The starting design is an antibody Fv modelled against a PepSY domain-containing protein from Bradyrhizobium, where it sits across a helical surface and the adjoining loop.

Target sequence: MNPHALIHKLAAFKGWQLIKAIDDIKSIVEPLGYSVNVTGGLVNVGSIDNEPTRLNVRIDADSIIKSFSIG

Starting Fv: VH: EVQLVESGGGLVQPGGSLRLSCAASGFTFNNYYIHWVRQSPGKGLEWVARINPLFGLARYADSVKGRFTISADTSKNTAYLQMNSLRAEDTAIYYCSRDTSKPPFYLDYWGQGTLVTVSS VL: DIQMTQSPILLSASVGDRVTITCRASQDFNRYPAWYQQRTNGSPRLLIYSTSNLASGVPSRFSGSRSGTDFTLTISSLQPEDEADYYCQQQSPRTITFGAGTKVEIK

This is the structural model for those sequences.
Amino acid sequence: MNPHALIHKLAAFKGWQLIKAIDDIKSIVEPLGYSVNVTGGLVNVGSIDNEPTRLNVRIDADSIIKSFSIG
Amino acid sequence: EVQLVESGGGLVQPGGSLRLSCAASGFTFNNYYIHWVRQSPGKGLEWVARINPLFGLARYADSVKGRFTISADTSKNTAYLQMNSLRAEDTAIYYCSRDTSKPPFYLDYWGQGTLVTVSS
Amino acid sequence: DIQMTQSPILLSASVGDRVTITCRASQDFNRYPAWYQQRTNGSPRLLIYSTSNLASGVPSRFSGSRSGTDFTLTISSLQPEDEADYYCQQQSPRTITFGAGTKVEIK
């Protein structure tokens, strides 16, 4: 499955509290060779860091899932 | 109106099998986790299993793992609990409940329950 | 696994009393605990979600709060219809854990 299709599929988890969804997210992506990285909603991105098999799950201060990216 | 209706309970001998159904209506079934929670005297509420119907992903309590299987038929808006190798301690009222997929994140609707009795 | 210690097991109080039920989690996996009410012969009903928010149709005499891993349900003025079993709930990524329950009875 290409990265854009995977992110589109995972969009169903936007708005979920991380603790409810994280195990299911891992069950979907880890068999496909991805690692899961969780970042806070106020992260300032000042570097260029691109891991082609890393799924980034961005959350807000209430641990609500806001977005997904690969890199 | 959101409704969850359990069925399939009954009397069964130890080692036997039983399949419970949870018919859902009044909401978009695929947007919610469906849970089974049981209640017996002396244990209170005990979570049994849940399923993400959209992805078919299931999780189980340790007490039932390997014996029970939760599944969903999204075309019928129905979740199932297949119970095998039943034991006396599985005797309980079994509720199905909807877990919200977005805030609020809790079991917001419950069915009426179906009684399972495991006895010789 | 998360252990939920709920106290008291039995609470006997008079109409109009302020009553408090406490639930302590062994770990802080769930920042948003919930409380459920179950009347005799009824199904459980969501009462409080996300620590302190009232579910739809729940009277304002119910309130919730937390301090660390201690979660509290308060009924400011007990009414006859509040006679019920009360359960707290917490979750991990894979499981849901309920407290053992508190029976509230009117004396």

Binder residues carry H: for the heavy chain or L: for the light, target residues have no prefix, and numbering is sequential along each chain. All structures and binding effects here are computed predictions, not experimental findings.

In CDR-H2, H:Phe55 lies against Lys9, Phe13 and Ile28, with H:Leu57 nearby. H:Arg50, H:Arg59 and L:Arg94 form salt bridges to the acidic pair Asp23 and Asp24. H:Tyr33 rests on Trp16 and hydrogen-bonds to Asp24 and the Lys20 backbone. In CDR-H3, H:Asp99 pairs with Lys20, while H:Phe105 contacts Trp16, Gln17, Lys20 and Ile64. The light chain covers Ile19.

Design 1. Once H:Asn52→Val is introduced, the Fv becomes a weaker binder in prediction. This CDR-H2 asparagine only grazes Phe13 and Asp24, yet the valine variant has no reliable pose. A branched, nonpolar side chain may be a poor neighbour for the Asp24 carboxylate. The starting design remains the current lead.

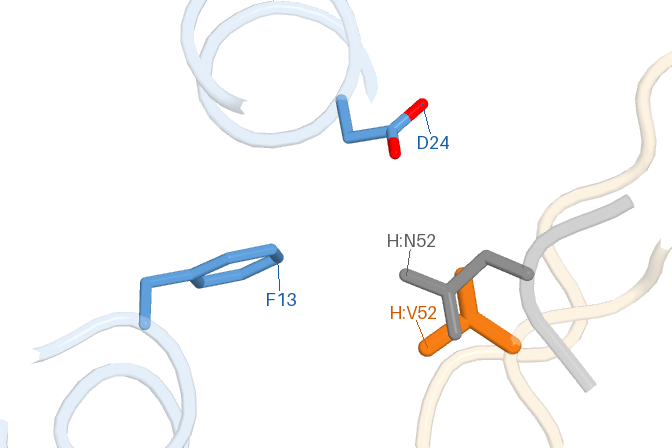
H:Asn52→Val beside Phe13 and Asp24, with the old side chain gray, the new one orange and target residues blue. The close-ups each come from a single predicted structure, whose polar contacts are dashed; a bond that most other predictions lack is treated as absent in the text.

Design 2 // H:Tyr33→Ala with H:Leu57→His // predicted to be a worse binder. Alanine can supply neither the CDR-H1 ring on Trp16 nor its hydrogen-bonding hydroxyl. Histidine puts a polar ring where leucine meets Asp24, Ser27 and Ile28. The pose is uncertain, and either mutation could be responsible.

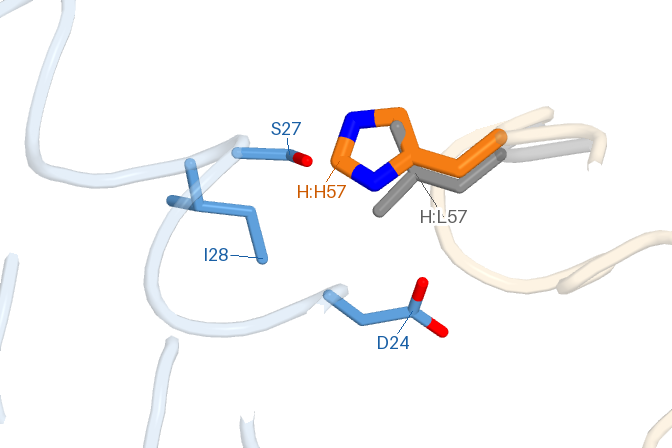
H:Leu57→His laid onto the earlier pose, with Asp24, Ser27 and Ile28.

Design 3. With H:Asp99→His and L:Arg94→Tyr, the binder is expected to bind less tightly. Both original residues make salt bridges, H:Asp99 to Lys20 and L:Arg94, in CDR-L3, to Asp23. Lost charge pairing is a plausible cause, though no dependable complex emerges to confirm it.

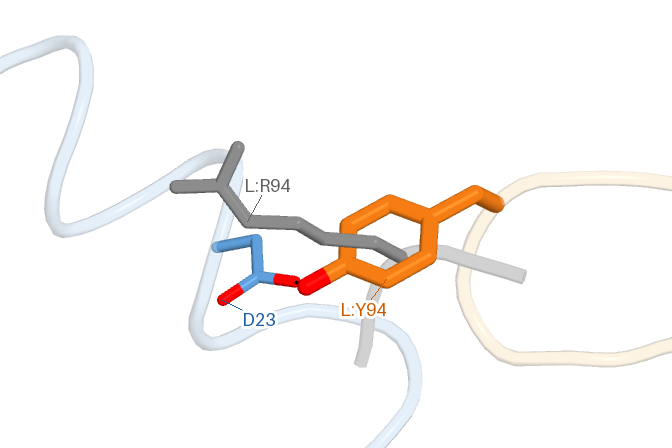
L:Arg94→Tyr next to target Asp23.

Design 4. In the model, H:Arg59→Tyr with L:Ser92→Trp renders the binder less sticky toward the target. H:Arg59 bridges both aspartates and hydrogen-bonds to Ser27 and the Asp23 backbone, a network neutral tyrosine is unlikely to reproduce. Tryptophan adds bulk where the CDR-L3 serine just brushes Ile19. Neither new side chain can be placed with confidence.

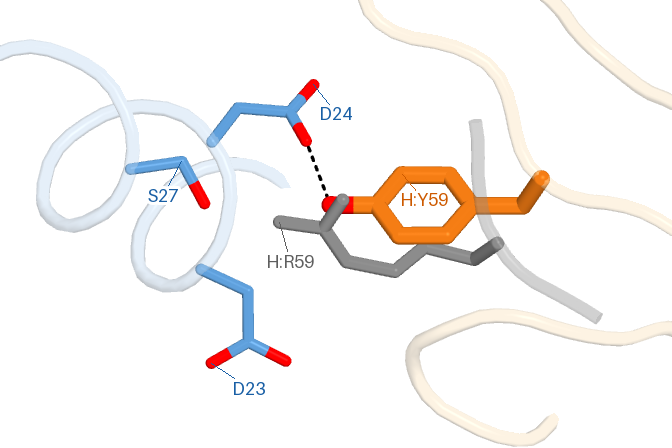
H:Arg59→Tyr with target Asp23, Asp24 and Ser27.

Design 5. The H:Arg50→Asn, H:Asp99→Gln variant — drop; predicted to bind the target worse. Neutral amides replace the salt-bridge partners of Asp24 and Lys20, and the Fv finds no clear pose. Polarity alone seems not to substitute for charge at one or both sites.

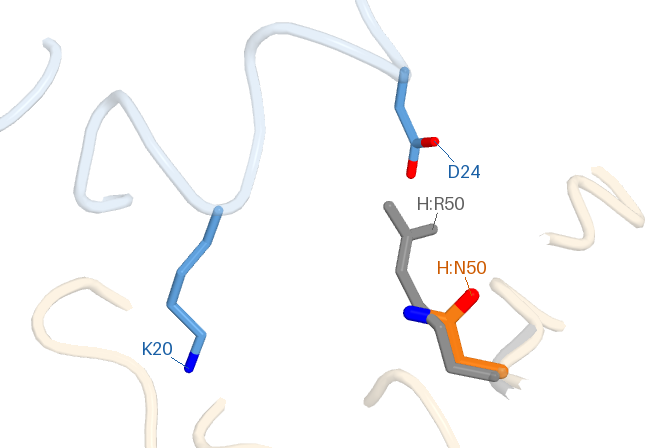
H:Arg50→Asn laid onto the earlier pose, with Lys20 and Asp24.

Design 6. Once H:Leu57→Ile and H:Thr100→Tyr are introduced, computed binding weakens. Isoleucine branches closer to the backbone, which could spoil the fit against Asp24, Ser27 and Ile28. Tyrosine could crowd CDR-H3 where threonine hardly reaches Lys20. Without a trustworthy pose, both explanations stay open. The starting design is still the current lead.

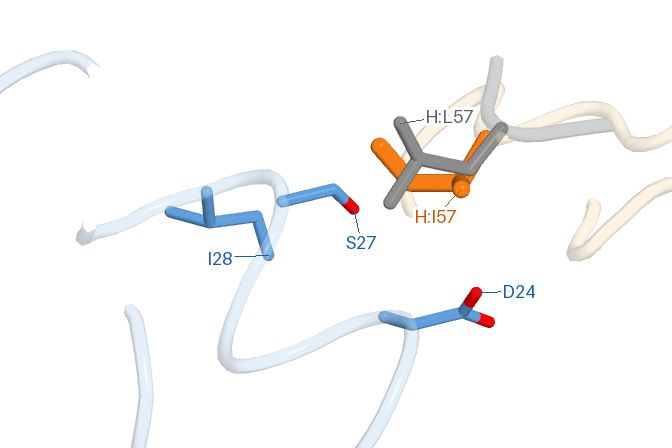
H:Leu57→Ile with target Asp24, Ser27 and Ile28.

Design 7 // H:Asn31→Asp with H:Pro103→Val // predicted to be a better binder. Position H:31, in CDR-H1, skims Trp16 before and after. H:Pro103 only brushes Gly15 and Ile64, whereas H:Val103 makes a backbone hydrogen bond to Lys20. Its neighbour H:Lys102 now rests on Gly15 and bonds backbone to backbone with Gln17, although some packing is lost, including H:Phe105 on Gln17 and L:Gln91 on Lys20. Removing proline may let CDR-H3 settle against the target loop, but the two mutations are not tested separately. This becomes the current lead.

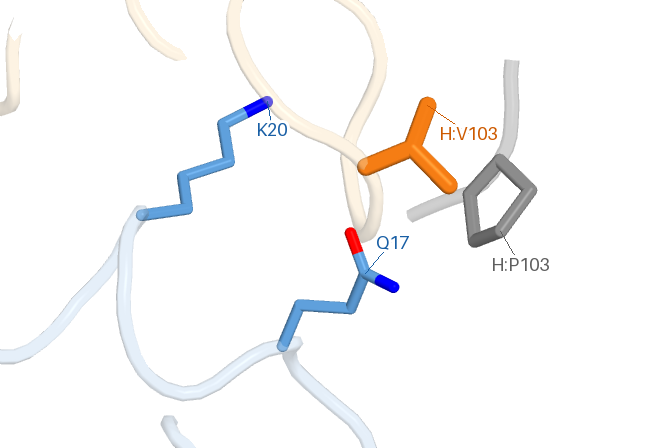
H:Pro103→Val with Gln17 and Lys20, the old binder laid onto the new pose.

Design 8. With H:Pro104→Gln, the binder is expected to bind more tightly. Proline contacts Gln17 and Ile19, and glutamine keeps only Ile19, so the local contacts do not explain the gain. Farther off, H:Leu54 gains packing and a backbone hydrogen bond with Lys9, and H:Phe55 reaches Leu10, while H:Tyr33 lets go of Lys20 and H:Asn52 loses a hydrogen bond to Asp24. A less constrained CDR-H3 may allow the Fv to reseat. The mutation joins the current lead.

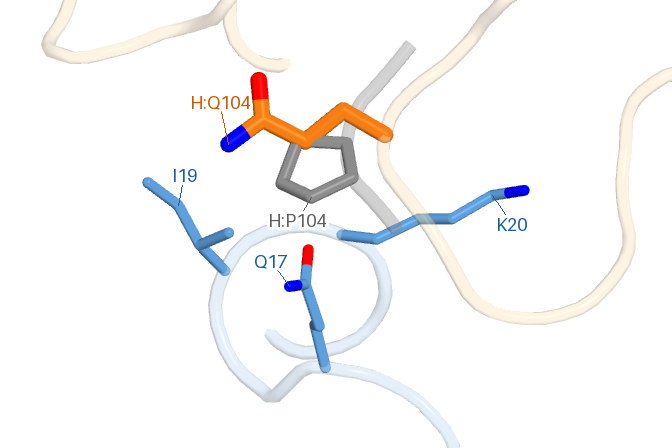
H:Pro104→Gln with target Gln17, Ile19 and Lys20.

Design 9. As modelled, H:Leu57→Tyr with L:Arg94→Lys renders the binder far less sticky toward the target. Tyrosine may be too large for leucine's place beside Ile28. Lysine keeps the charge but lacks the branched guanidinium of L:Arg94, which in the current lead engages both Asp23 and Ser27. No reliable pose is available to check either idea.

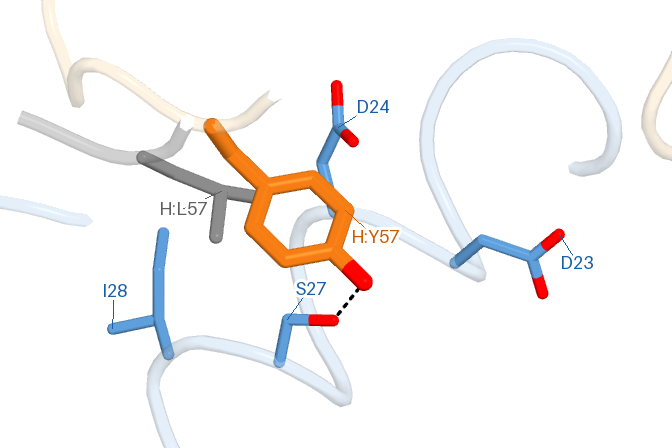
H:Leu57→Tyr with target Asp23, Asp24, Ser27 and Ile28.

Design 10. The H:Leu57→Thr, L:Phe29→Leu variant — drop; expected to bind the target worse. Threonine keeps Ile28 and hydrogen-bonds to Asp24, but gives up Ser27. In CDR-L1, a faint contact with Ile19 fades. H:Arg50 also switches from Asp24 to Asp23, and H:Leu54 leaves Lys9. The new contacts apparently do not repay these losses.

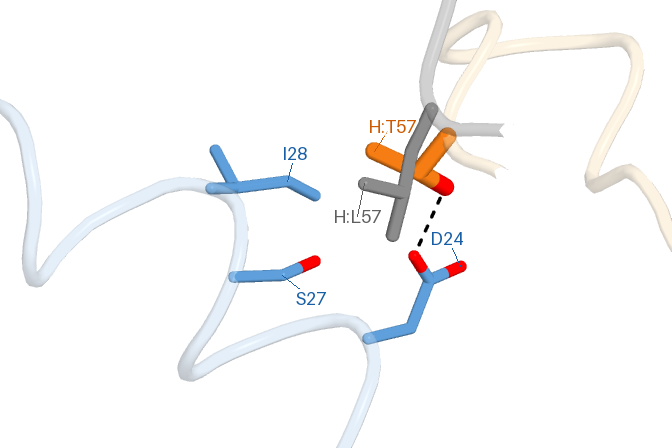
H:Leu57→Thr with target Asp24, Ser27 and Ile28.

Design 11. Once H:Arg50→Ser and H:Ser101→Pro are introduced, the Fv is predicted to become a much weaker binder. The short serine makes no lasting contact, so a salt bridge to Asp24 disappears. Proline, which has no backbone NH, loses the backbone hydrogen bond of H:Ser101 to Trp16 and only grazes Lys20. H:Leu54 again leaves Lys9. Any of these losses could contribute.

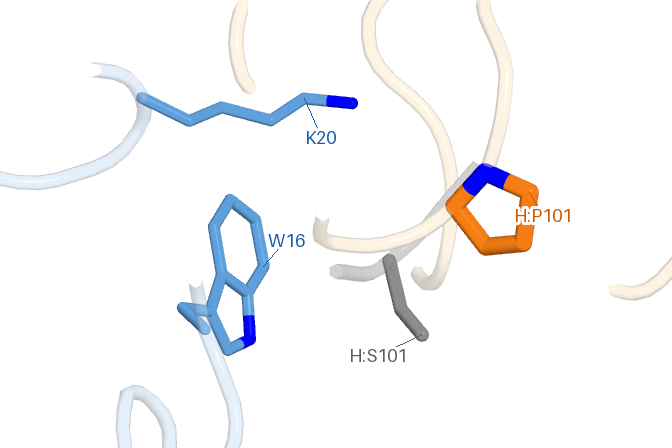
H:Ser101→Pro with target Trp16 and Lys20.

Design 12 // L:Gln91→Phe // probably a neutral change in predicted binding. This CDR-L3 glutamine has no persistent target contact in the current lead, while phenylalanine reaches Ile19. However, H:Leu54 loses Lys9 and H:Phe55 trades Leu10 for Ala12, so gains and losses may cancel. The mutation is not carried forward.

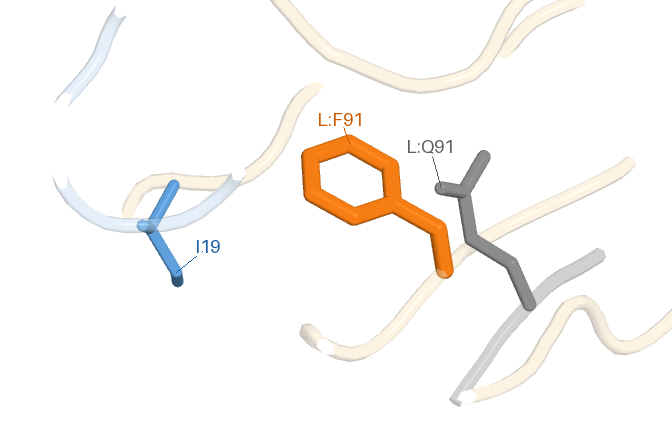
L:Gln91→Phe next to target Ile19.

Design 13. With H:Leu54→Met and H:Ser101→Gly, the binder is expected to bind less tightly. Methionine lies against Ala12 instead of holding Lys9. The backbone hydrogen bond at H:101 moves from Trp16 to Lys20, while H:Val103 loses Lys20 and H:Gln104 loses Ile19. Glycine may loosen a useful loop shape, though its effect cannot be separated from methionine's.

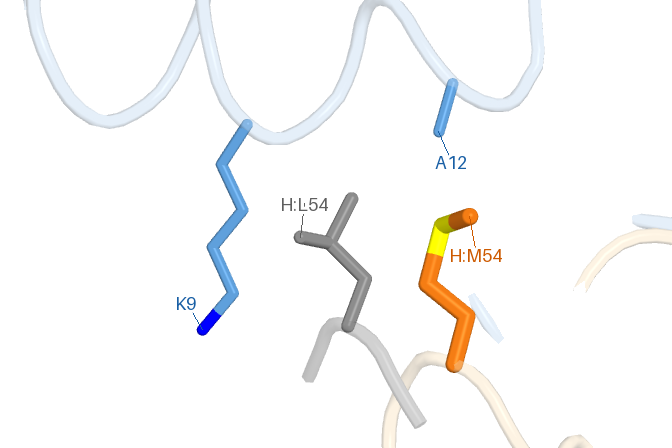
H:Leu54→Met with target Lys9 and Ala12.

Design 14. In the prediction, H:Phe55→Val renders the binder far less sticky toward the target. The ring spans Lys9, Leu10, Phe13 and Ile28, and without it no convincing pose forms. Valine is also hydrophobic, so this single mutation suggests that the patch needs phenylalanine's reach or flat face.

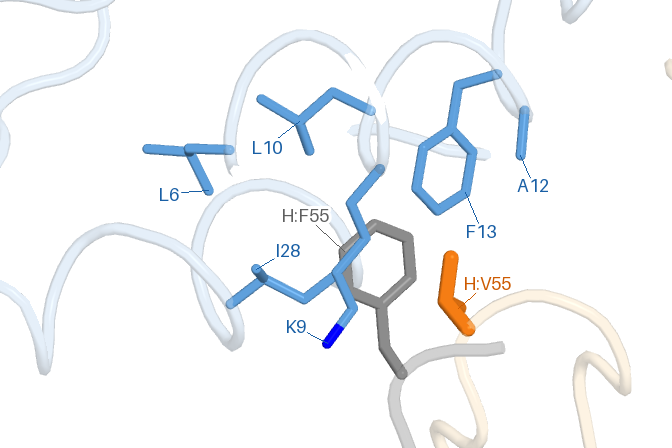
H:Phe55→Val with target Leu6, Lys9, Leu10, Ala12, Phe13 and Ile28.

Design 15. The H:Asn52→Asp, L:Arg31→Met variant — keeper; predicted to bind the target better. Aspartate skims Phe13 as asparagine does and, unlike valine, preserves its shape and polar character. In CDR-L1, methionine keeps arginine's packing on Ile19 but drops the hydrogen bond to its backbone. An uncharged side chain may suit that isoleucine, but the contacts do not clearly explain the gain or assign it to either mutation.

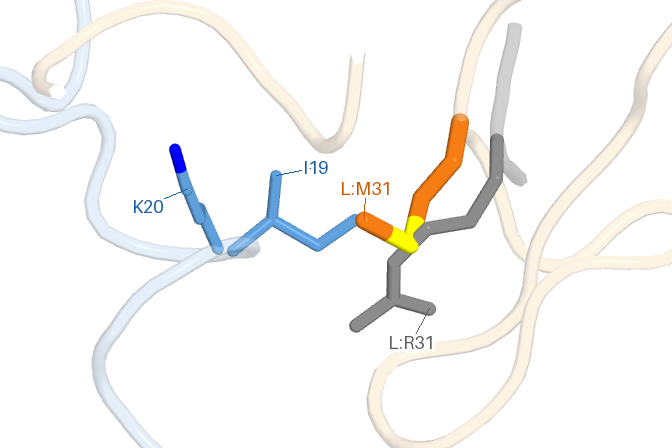
L:Arg31→Met with target Ile19 and Lys20.

Design 15 is the best overall, with a confidently modelled interface and far better predicted binding than the start. It carries H:Asn31→Asp, H:Asn52→Asp, H:Pro103→Val, H:Pro104→Gln and L:Arg31→Met.

Final Fv: VH: EVQLVESGGGLVQPGGSLRLSCAASGFTFNDYYIHWVRQSPGKGLEWVARIDPLFGLARYADSVKGRFTISADTSKNTAYLQMNSLRAEDTAIYYCSRDTSKVQFYLDYWGQGTLVTVSS VL: DIQMTQSPILLSASVGDRVTITCRASQDFNMYPAWYQQRTNGSPRLLIYSTSNLASGVPSRFSGSRSGTDFTLTISSLQPEDEADYYCQQQSPRTITFGAGTKVEIK

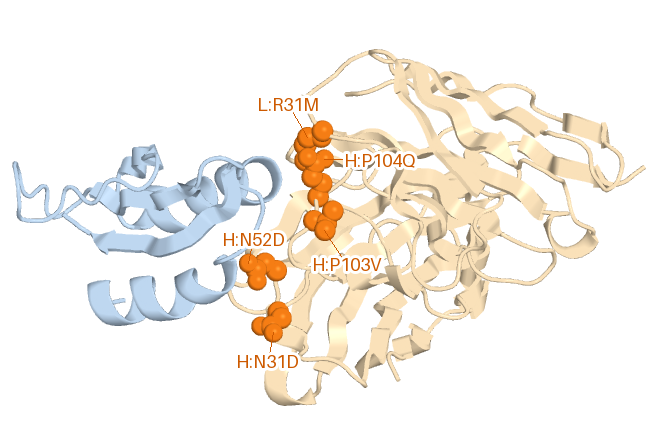
The final complex, with the target pale blue, the binder pale orange and side chains that differ from the start as orange spheres.

For this target, the predictions favor a large aromatic at H:55 over Leu10, Phe13 and Ile28, flanked by leucines at H:54 and H:57. They favor complementary charges, with arginines at H:50, H:59 and L:94 facing Asp23 and Asp24, and aspartate at H:99 facing Lys20. Tyrosine at H:33 links Trp16 and Asp24. Apart from H:55, these preferences rest on contacts and paired mutations, so their individual weights are uncertain.

Along Trp16, Gln17 and Lys20, the favored CDR-H3 binds largely through backbone hydrogen bonds from H:100 to H:103, with valine and glutamine replacing the prolines at H:103 and H:104. That glutamine and a methionine at L:31 cover Ile19, and H:52 is best kept small and polar. The predictions argue against shrinking H:Phe55, neutralizing the salt bridges, or putting proline or glycine at H:101, and they favor a new contact only when the rest of the interface does not pay for it.